# Designing a minibinder against a DUF4192 family protein

The target is a DUF4192 family protein from Actinomycetes.

Target sequence: MPGAGWSADPGGWQMPRPVTYAEHVDQVTAWITSGDLDAAAAGLVAARRAGGGAGLRPLLEPVAGLPRPQLTALVHALLRQRRAHGGWPVDSVLGAVCPLLPPDLPPDLVAELLTFAVDSSYDLPVMTLAGLVAQQLRHGALPPAVLALMERRKRESLWLRELAASAAARAVR

Starting binder: MSDDEKKDQKVLAEAKKIVKEAEKAAKAKEPGSWKVIESAAKRLKALLRDHDIKSDKILNELYEAAQKVNNLLDNF

Predicted complex (target, then binder):
């Protein structure tokens, strides 16, 4: 049943009970089926925040089968969630969903994903985007803003240090 | 021990304390525990950003500490 876990009865004010993980899975599945990908993105993040170690796999089963336009729209919705709220739950969901994307992405999405990869405080999301970064480095196409952010943050992780060094080496060519 | 190595060792000691806090939170397995682990990850990155670590050995240990905390988040 989609929704926040409220009783459907018109009984007036009640203290809401916590939404169970299974209910989160059902809600996300329903929103994906109905095509409400902004609600699905918010639901994925809420489920991750509430999950307590239950993992992302059941949440991602309905996502894995999405056609490219819908999967792309979901990633855009998750990036909107990240700009509005941020934090590990949204970065964790993005890190799990982004590997499902096809390799030939629209340029505006590539730019946002490169920014996410460098901006994230958590190494796992940036490691899941390593293929995209390597592809863009092969083509000499890292945006200047992404390069500047990498330089500012390169001491924070071995991965960022290595990425910044690779980008600098290609720029000399 | 040089002054630079003493400074680097103090940073490493703080990082080890942060890792222990994150490990305790991960063992609790409560829904809100990820906030403690997230804070630990951010604090470790701040240590690396705010200190110019001179010892390659200590720098590698700091990166390993940060990776350990990120793995705790990933497995949460």
């Amino acid at each position: 049943m989609p929704g926040a876990g409220w009783s459907a009865d018109p009984g007036g004010w009640q203290m809401p009970r916590p939404v169970t993980y299974a209910e989160h899975v059902d809600q996300v599945t329903a929103w994906i089926t109905s095509g409400d990908l902004d609600a699905a993105a918010a639901g994925l993040v809420a489920a991750r925040r509430a999950g307590g170690g239950a993992g992302l796999r059941p949440l991602l089963e309905p996502v894995a089968g999405l056609p490219r336009p819908q999967l792309t729209a979901l990633v855009h919705a998750l990036l909107r969630q990240r700009r509005a709220h941020g934090g590990w739950p949204v970065d964790s969901v993005l890190g799990a969903v982004c590997p499902l994307l096809p390799p030939d992405l629209p340029p505006d999405l590539v730019a946002e994903l490169l920014t996410f990869a460098v901006d994230s405080s958590y190494d796992l999301p940036v490691m899941t985007l390593a293929g995209l970064v390597a592809q863009q480095l092969r083509h000499g196409a890292l945006p200047p803003a992404v390069l500047a952010l990498m330089e500012r943050r390169k001491r924070e992780s071995l991965w960022l240090r290595e990425l910044a060094a690779s980008a600098a080496a290609r720029a000399v060519r | 021990m040089s002054d630079d190595e003493k400074k680097d060792q103090k940073v490493l000691a703080e990082a080890k304390k942060i890792v222990k806090e994150a490990e305790k939170a991960a063992k609790a397995k409560e829904p809100g525990s990820w906030k403690v682990i997230e804070s630990a990850a951010k604090r470790l990155k701040a240590l690396l950003r705010d200190h110019d670590i001179k010892s390659d050995k200590i720098l590698n240990e700091l990166y390993e500490a940060a990776q350990k905390v990120n793995n705790l988040l990933d497995n949460f």

All structures and binding effects described here are computed predictions, not laboratory measurements.

## Helix 2 and the binder's tail

In round 1, consider Lys29Ala with Leu48Tyr, which together are predicted to worsen binding sharply. In the template, the best design so far, binder Lys29 grazes target Gly52 from a loop, and Leu48 on helix 2 rests against target Glu156. The variant cannot be placed reliably. Tyrosine may be too bulky here, but either edit could be responsible.

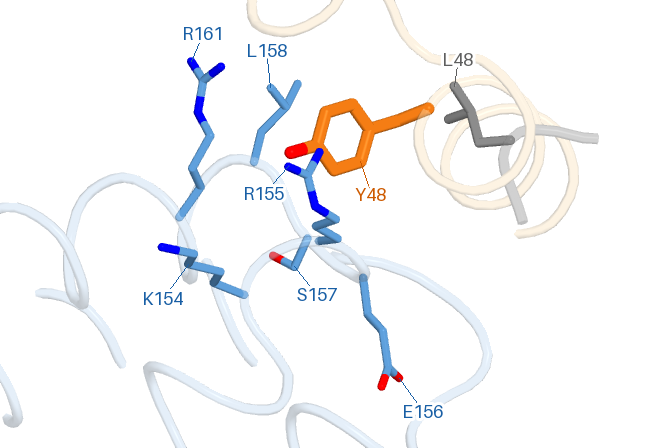
Leu48Tyr near target Arg155 and Glu156, with the old side chain gray, the new one orange and target residues blue. Throughout, dashed lines are the polar contacts of just the one model drawn; a bond that most other predictions lack is treated as absent in the text.

Applied in round 2, Glu38Asn and Phe76Tyr are predicted to be roughly neutral. Binder Glu38 lies against target Trp88 and hydrogen-bonds to its backbone; the shorter asparagine bonds to target Ser121 instead. At the tail, tyrosine keeps phenylalanine's Trp88 contact and trades target Gly52 for a backbone hydrogen bond with target Arg48. Binder Trp34 loses contacts while Lys45 gains hydrogen bonds, so the changes may cancel. The template stays.

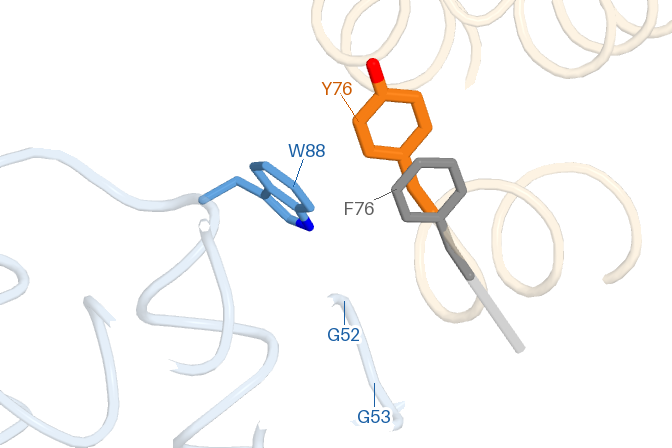
Phe76Tyr with target Gly52, Gly53 and Trp88.

## Helix 3 and its neighbours

In round 3's Tyr63Val and Asn70Met variant, the predicted hold on the target is much weaker. On helix 3, Tyr63 hydrogen-bonds to the backbone of target Arg155 and covers Ser157 and Leu158, while Asn70 meets target Tyr122 and Asp123. No dependable complex emerges. Valine lacks tyrosine's reach and hydroxyl, and methionine lacks asparagine's polar amide; either could matter.

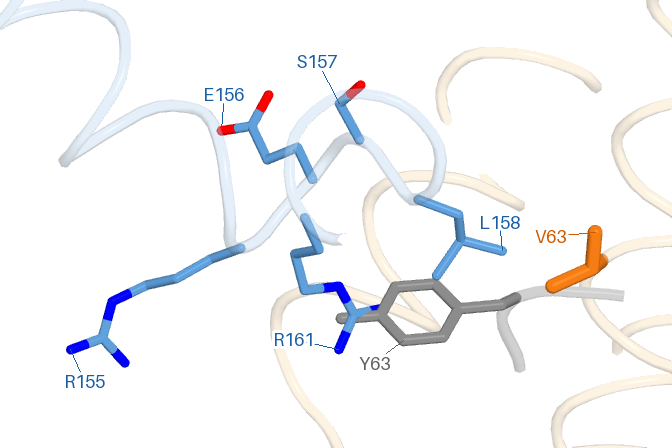
Tyr63Val with target Arg155, Ser157 and Leu158.

Round 4 brings Lys42Met and Tyr63Arg, which are expected to worsen binding. Methionine firms up a faint contact with target Ser121. Arginine keeps target Leu158, reaches Trp159 and forms a salt bridge with Glu162, but gives up the Arg155 backbone bond. Binder Arg49 also loses its salt bridge to target Glu156. The new charge pair apparently cannot repay these losses.

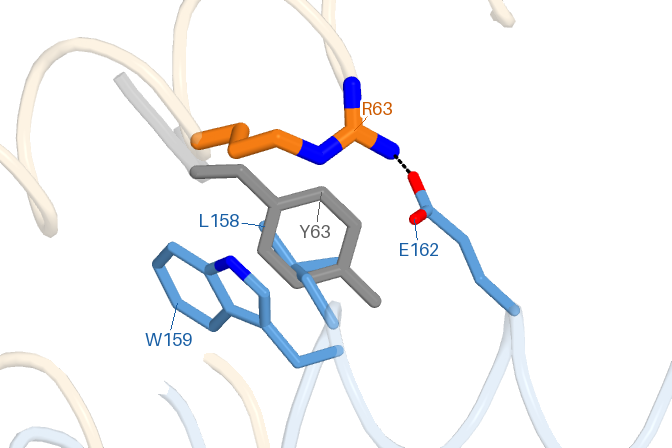
Tyr63Arg with target Leu158, Trp159 and Glu162, the old binder laid onto the new pose.

Applied in round 5, Lys29Ser and Phe76Ile are predicted to be about neutral, and are not kept. Serine drops the marginal contact with target Gly52. Isoleucine also leaves Gly52, but still meets target Trp88 and gains a backbone bond to target Arg48. The tail seems to accept a hydrophobic side chain without a ring.

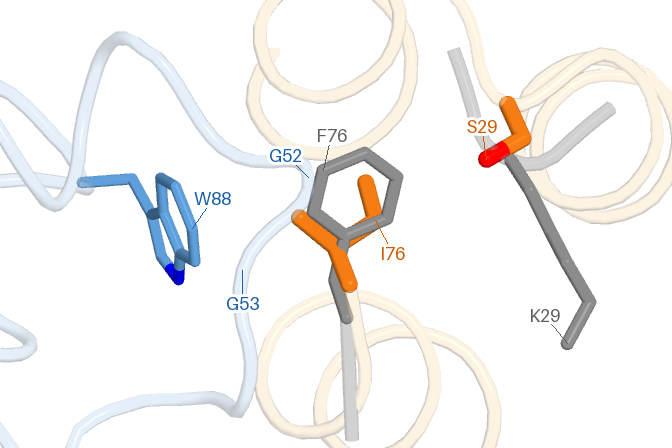
Phe76Ile and Lys29Ser with target Gly52, Gly53 and Trp88.

With Arg49Gln and Tyr63Ile in round 6, the modelled hold is far weaker. The complex is too uncertain to read new contacts from. Neutral glutamine cannot reproduce the salt bridge to target Glu156, nor isoleucine the hydrogen bond to target Arg155, so both edits plausibly undermine the same patch.

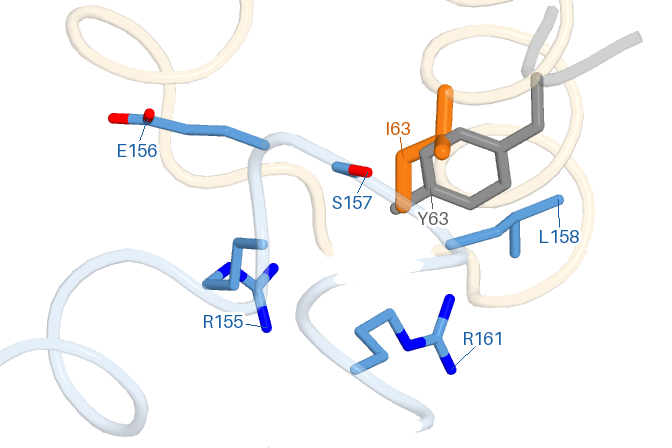
Tyr63Ile with target Arg155, Ser157 and Leu158.

## The face of helix 2

For round 7, consider Lys20Ala with Ala41Leu, which are predicted to improve binding. Position 20, on helix 1, has no lasting target contact before or after. Ala41 hardly reaches target Tyr122, whereas leucine settles against it, plausibly filling a gap beside the ring. Binder Lys45 also exchanges its salt bridge with target Asp123 for a hydrogen bond to the Glu156 backbone. Leucine is the likelier contributor, though it is not tested alone. Both edits enter the template.

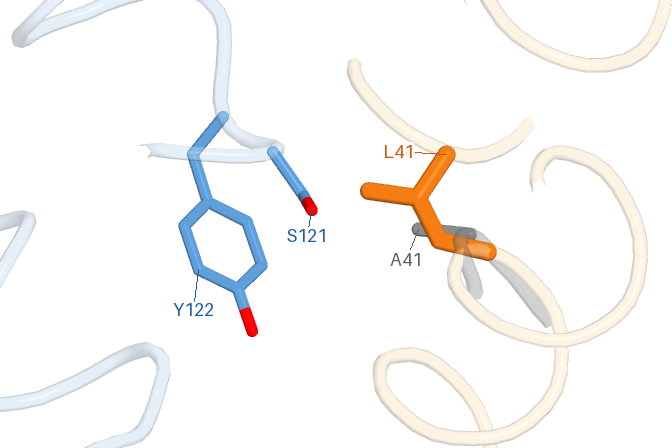
Ala41Leu with target Ser121 and Tyr122.

Applied in round 8, Lys45Gln and Arg49Lys are predicted to be detrimental. Glutamine still touches target Glu156, but its hydrogen bond moves to the Ser121 backbone. Binder Arg49 holds target Glu156 by a salt bridge and Arg155 by a backbone hydrogen bond; lysine only brushes them. Positive charge alone seems insufficient, perhaps because arginine's longer, broader group fits better.

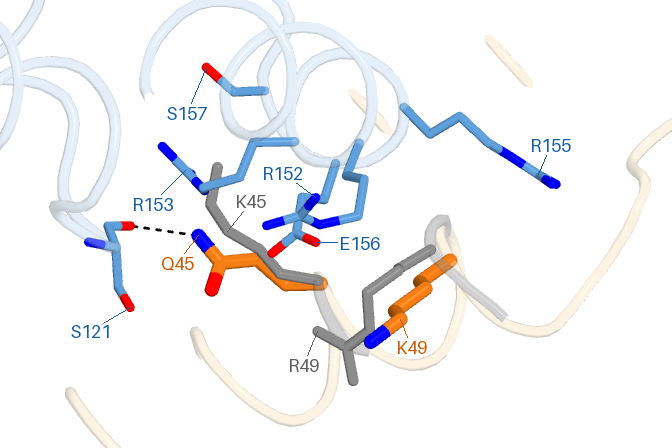
Lys45Gln and Arg49Lys with target Ser121, Arg155 and Glu156.

In round 9's Leu48Val and Arg49Gln variant, the computed hold is much weaker. The smaller valine leaves target Glu156 and only skims Arg155, while glutamine loses arginine's salt bridge and backbone bond. Binder Lys45 also releases Glu156, suggesting that these neighbours grip it together.

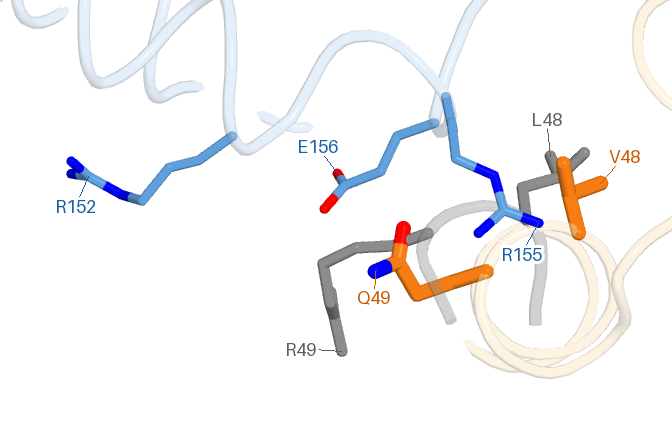
Arg49Gln and Leu48Val with target Arg152, Arg155 and Glu156.

Round 10 pairs Arg49Met with Asp74Glu, which are expected to worsen binding greatly. Methionine lies against target Arg155 and Glu156 but makes neither of arginine's polar links. On helix 3, Asp74 sits near the like charge of target Asp123, whereas glutamate touches target Leu124. The binder shifts position, which complicates attribution, but nonpolar contact seems a poor substitute for the salt bridge.

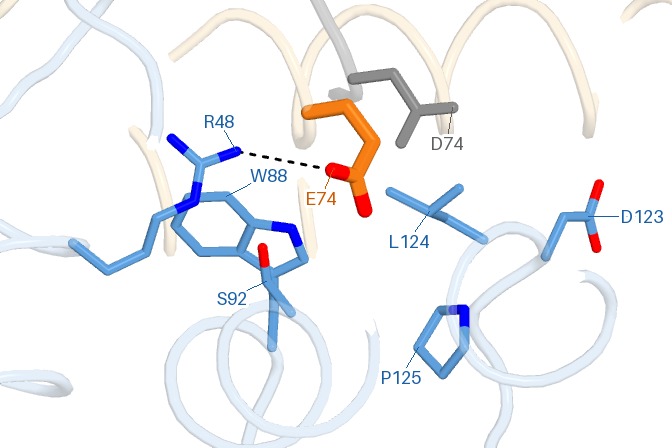
Asp74Glu with target Asp123 and Leu124.

Applied in round 11, Glu38Gln and Asp52Asn are predicted to be strongly detrimental. Each turns an acid into a neutral amide. Glutamine abandons Glu38's hydrogen bonds with target Trp88 and Tyr122 for one with Ser121. In the loop after helix 2, asparagine loses Asp52's salt bridge to target Arg155. Since round 2 tolerates an amide at 38, this lost bridge is the stronger suspect, although the templates differ.

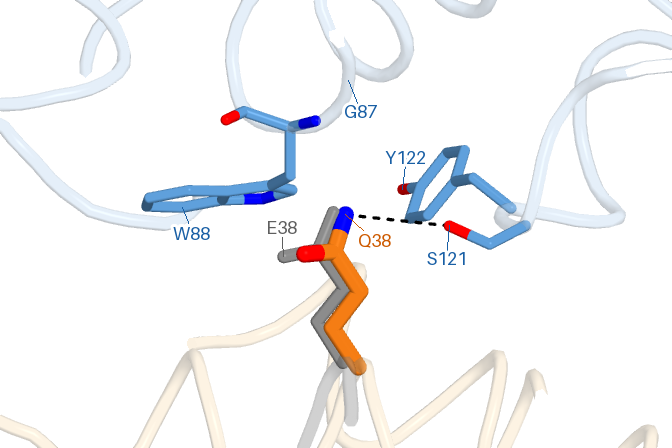
Glu38Gln with target Trp88, Ser121 and Tyr122.

With Glu38Leu and Lys45Tyr in round 12, the predicted hold is far weaker. No trustworthy arrangement is found. Leucine's side chain cannot hydrogen-bond to target Trp88 or Tyr122, and a rigid tyrosine may fit poorly where flexible lysine reaches the target's Glu156 backbone.

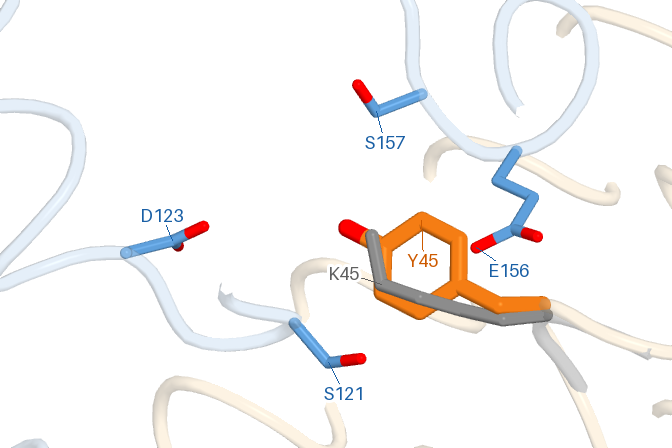
Lys45Tyr with target Ser121, Asp123 and Glu156, the variant laid onto the earlier design's pose.

## Helix 3 and the target's aromatic patch

In round 13, consider Lys42Glu with Leu73Asp, which are predicted to worsen binding severely. Binder Lys42 only grazes target Tyr122, but Leu73 nestles against both Trp88 and Tyr122. The variant's placement is unresolved. Burying a charged aspartate against those rings would probably be costly, though the charge reversal at 42 may contribute.

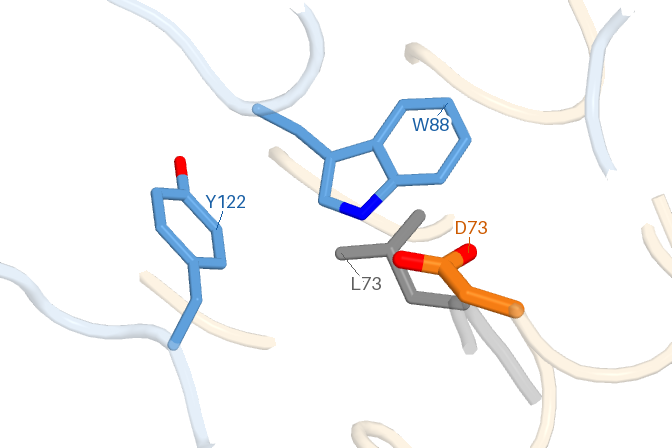
Leu73Asp with target Trp88 and Tyr122, the variant laid onto the earlier design's pose.

Applied in round 14, Lys57Ser and Leu72Phe are predicted to be beneficial. Neither helix 3 position contacts the target consistently, before or after, so direct contacts do not explain the gain. Binder Phe76 moves from target Gly52 to Gly51 and gains a backbone bond to target Arg48, perhaps through altered packing within the binder. Both edits join the template.

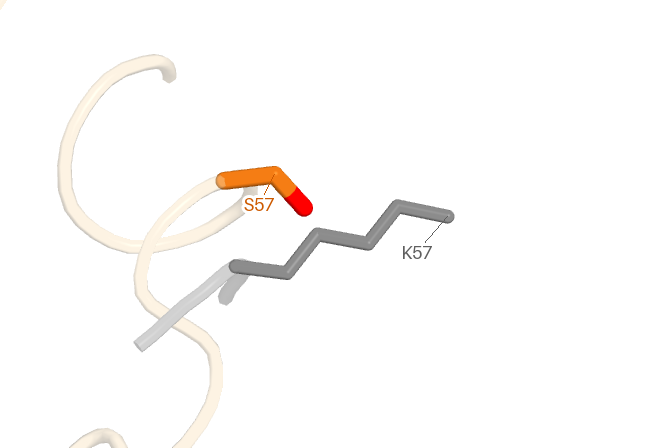
Lys57Ser, with no target residue close enough to be drawn.

In round 15's Tyr63Lys and Phe76Tyr variant, the modelled hold is weaker. Tyr76 preserves phenylalanine's contacts. Lys63, like arginine earlier, pairs with target Glu162 and touches Leu158 and Trp159, but forfeits the Arg155 backbone bond. Binder Asp52 loses its salt bridge to Arg155 too. Position 63 is therefore the more probable cause.

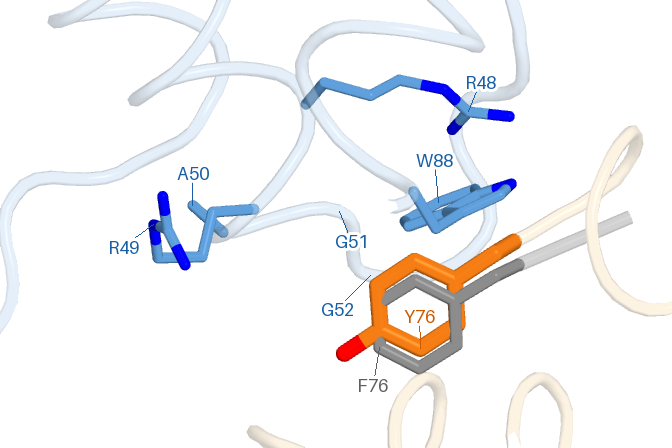
Phe76Tyr with target Arg48, Gly51 and Trp88.

Round 16 introduces Leu73Phe and Asp74Ser, which are expected to leave binding about the same. Phenylalanine meets target Trp88 and Tyr122 as leucine does, consistent with a site that suits hydrophobic groups. Serine drops Asp74's backbone bond with target Arg48, apparently at little cost. Neither edit is kept.

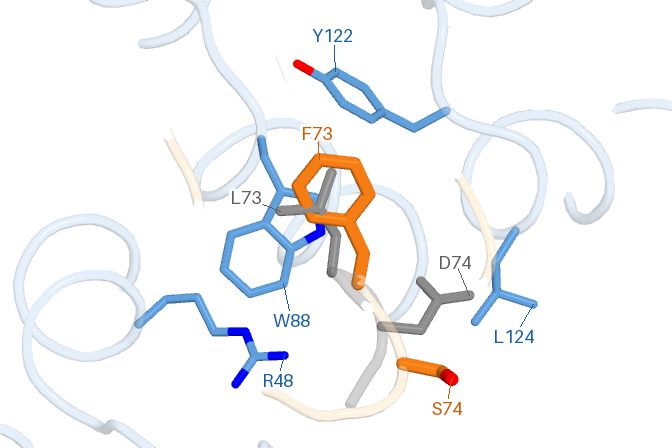
Leu73Phe and Asp74Ser with target Arg48, Trp88 and Tyr122.

## What the target wants

The best design is the round 14 template, carrying Lys20Ala, Ala41Leu, Lys57Ser and Leu72Phe. It is predicted to bind far better than the starting binder, with a confidently modelled interface.

Final binder: MSDDEKKDQKVLAEAKKIVAEAEKAAKAKEPGSWKVIESALKRLKALLRDHDIKSDSILNELYEAAQKVNNFLDNF

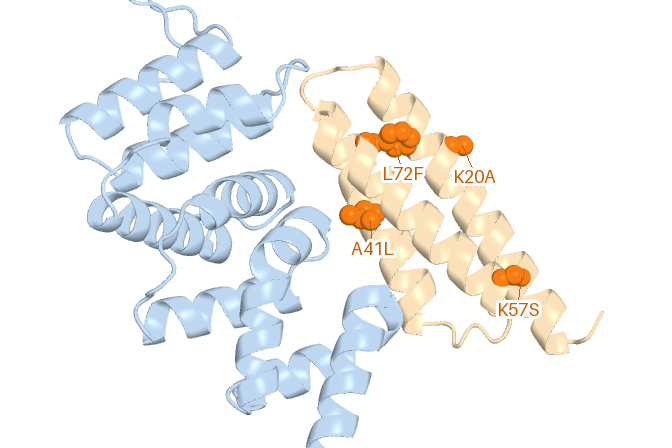
The final complex, with the target pale blue, the binder pale orange and side chains that differ from the start as orange spheres.

Around target Arg155 and Glu156, the predictions favor complementary charges and backbone hydrogen bonds: binder Arg49 and Asp52 for salt bridges, and Lys45 and Tyr63 to reach the backbone, with Leu48 alongside. Every variant replacing Arg49 or Tyr63 fares worse, although each carries a second edit.

Around target Trp88 and Tyr122, they favor hydrophobic cover from the binder: Trp34, which is never varied, leucine or phenylalanine at 73, and a large hydrophobic or aromatic residue at 76. Polar Glu38 and Asn70 add hydrogen bonds. Leucine at 41 accompanies a gain, though it is not among the final model's main contacts.

The predictions argue against neutralizing the salt-bridge partners, trading Tyr63 for a charge aimed at target Glu162, replacing the hydrogen-bonding side chains with nonpolar ones, or putting an acid against the target's aromatic patch.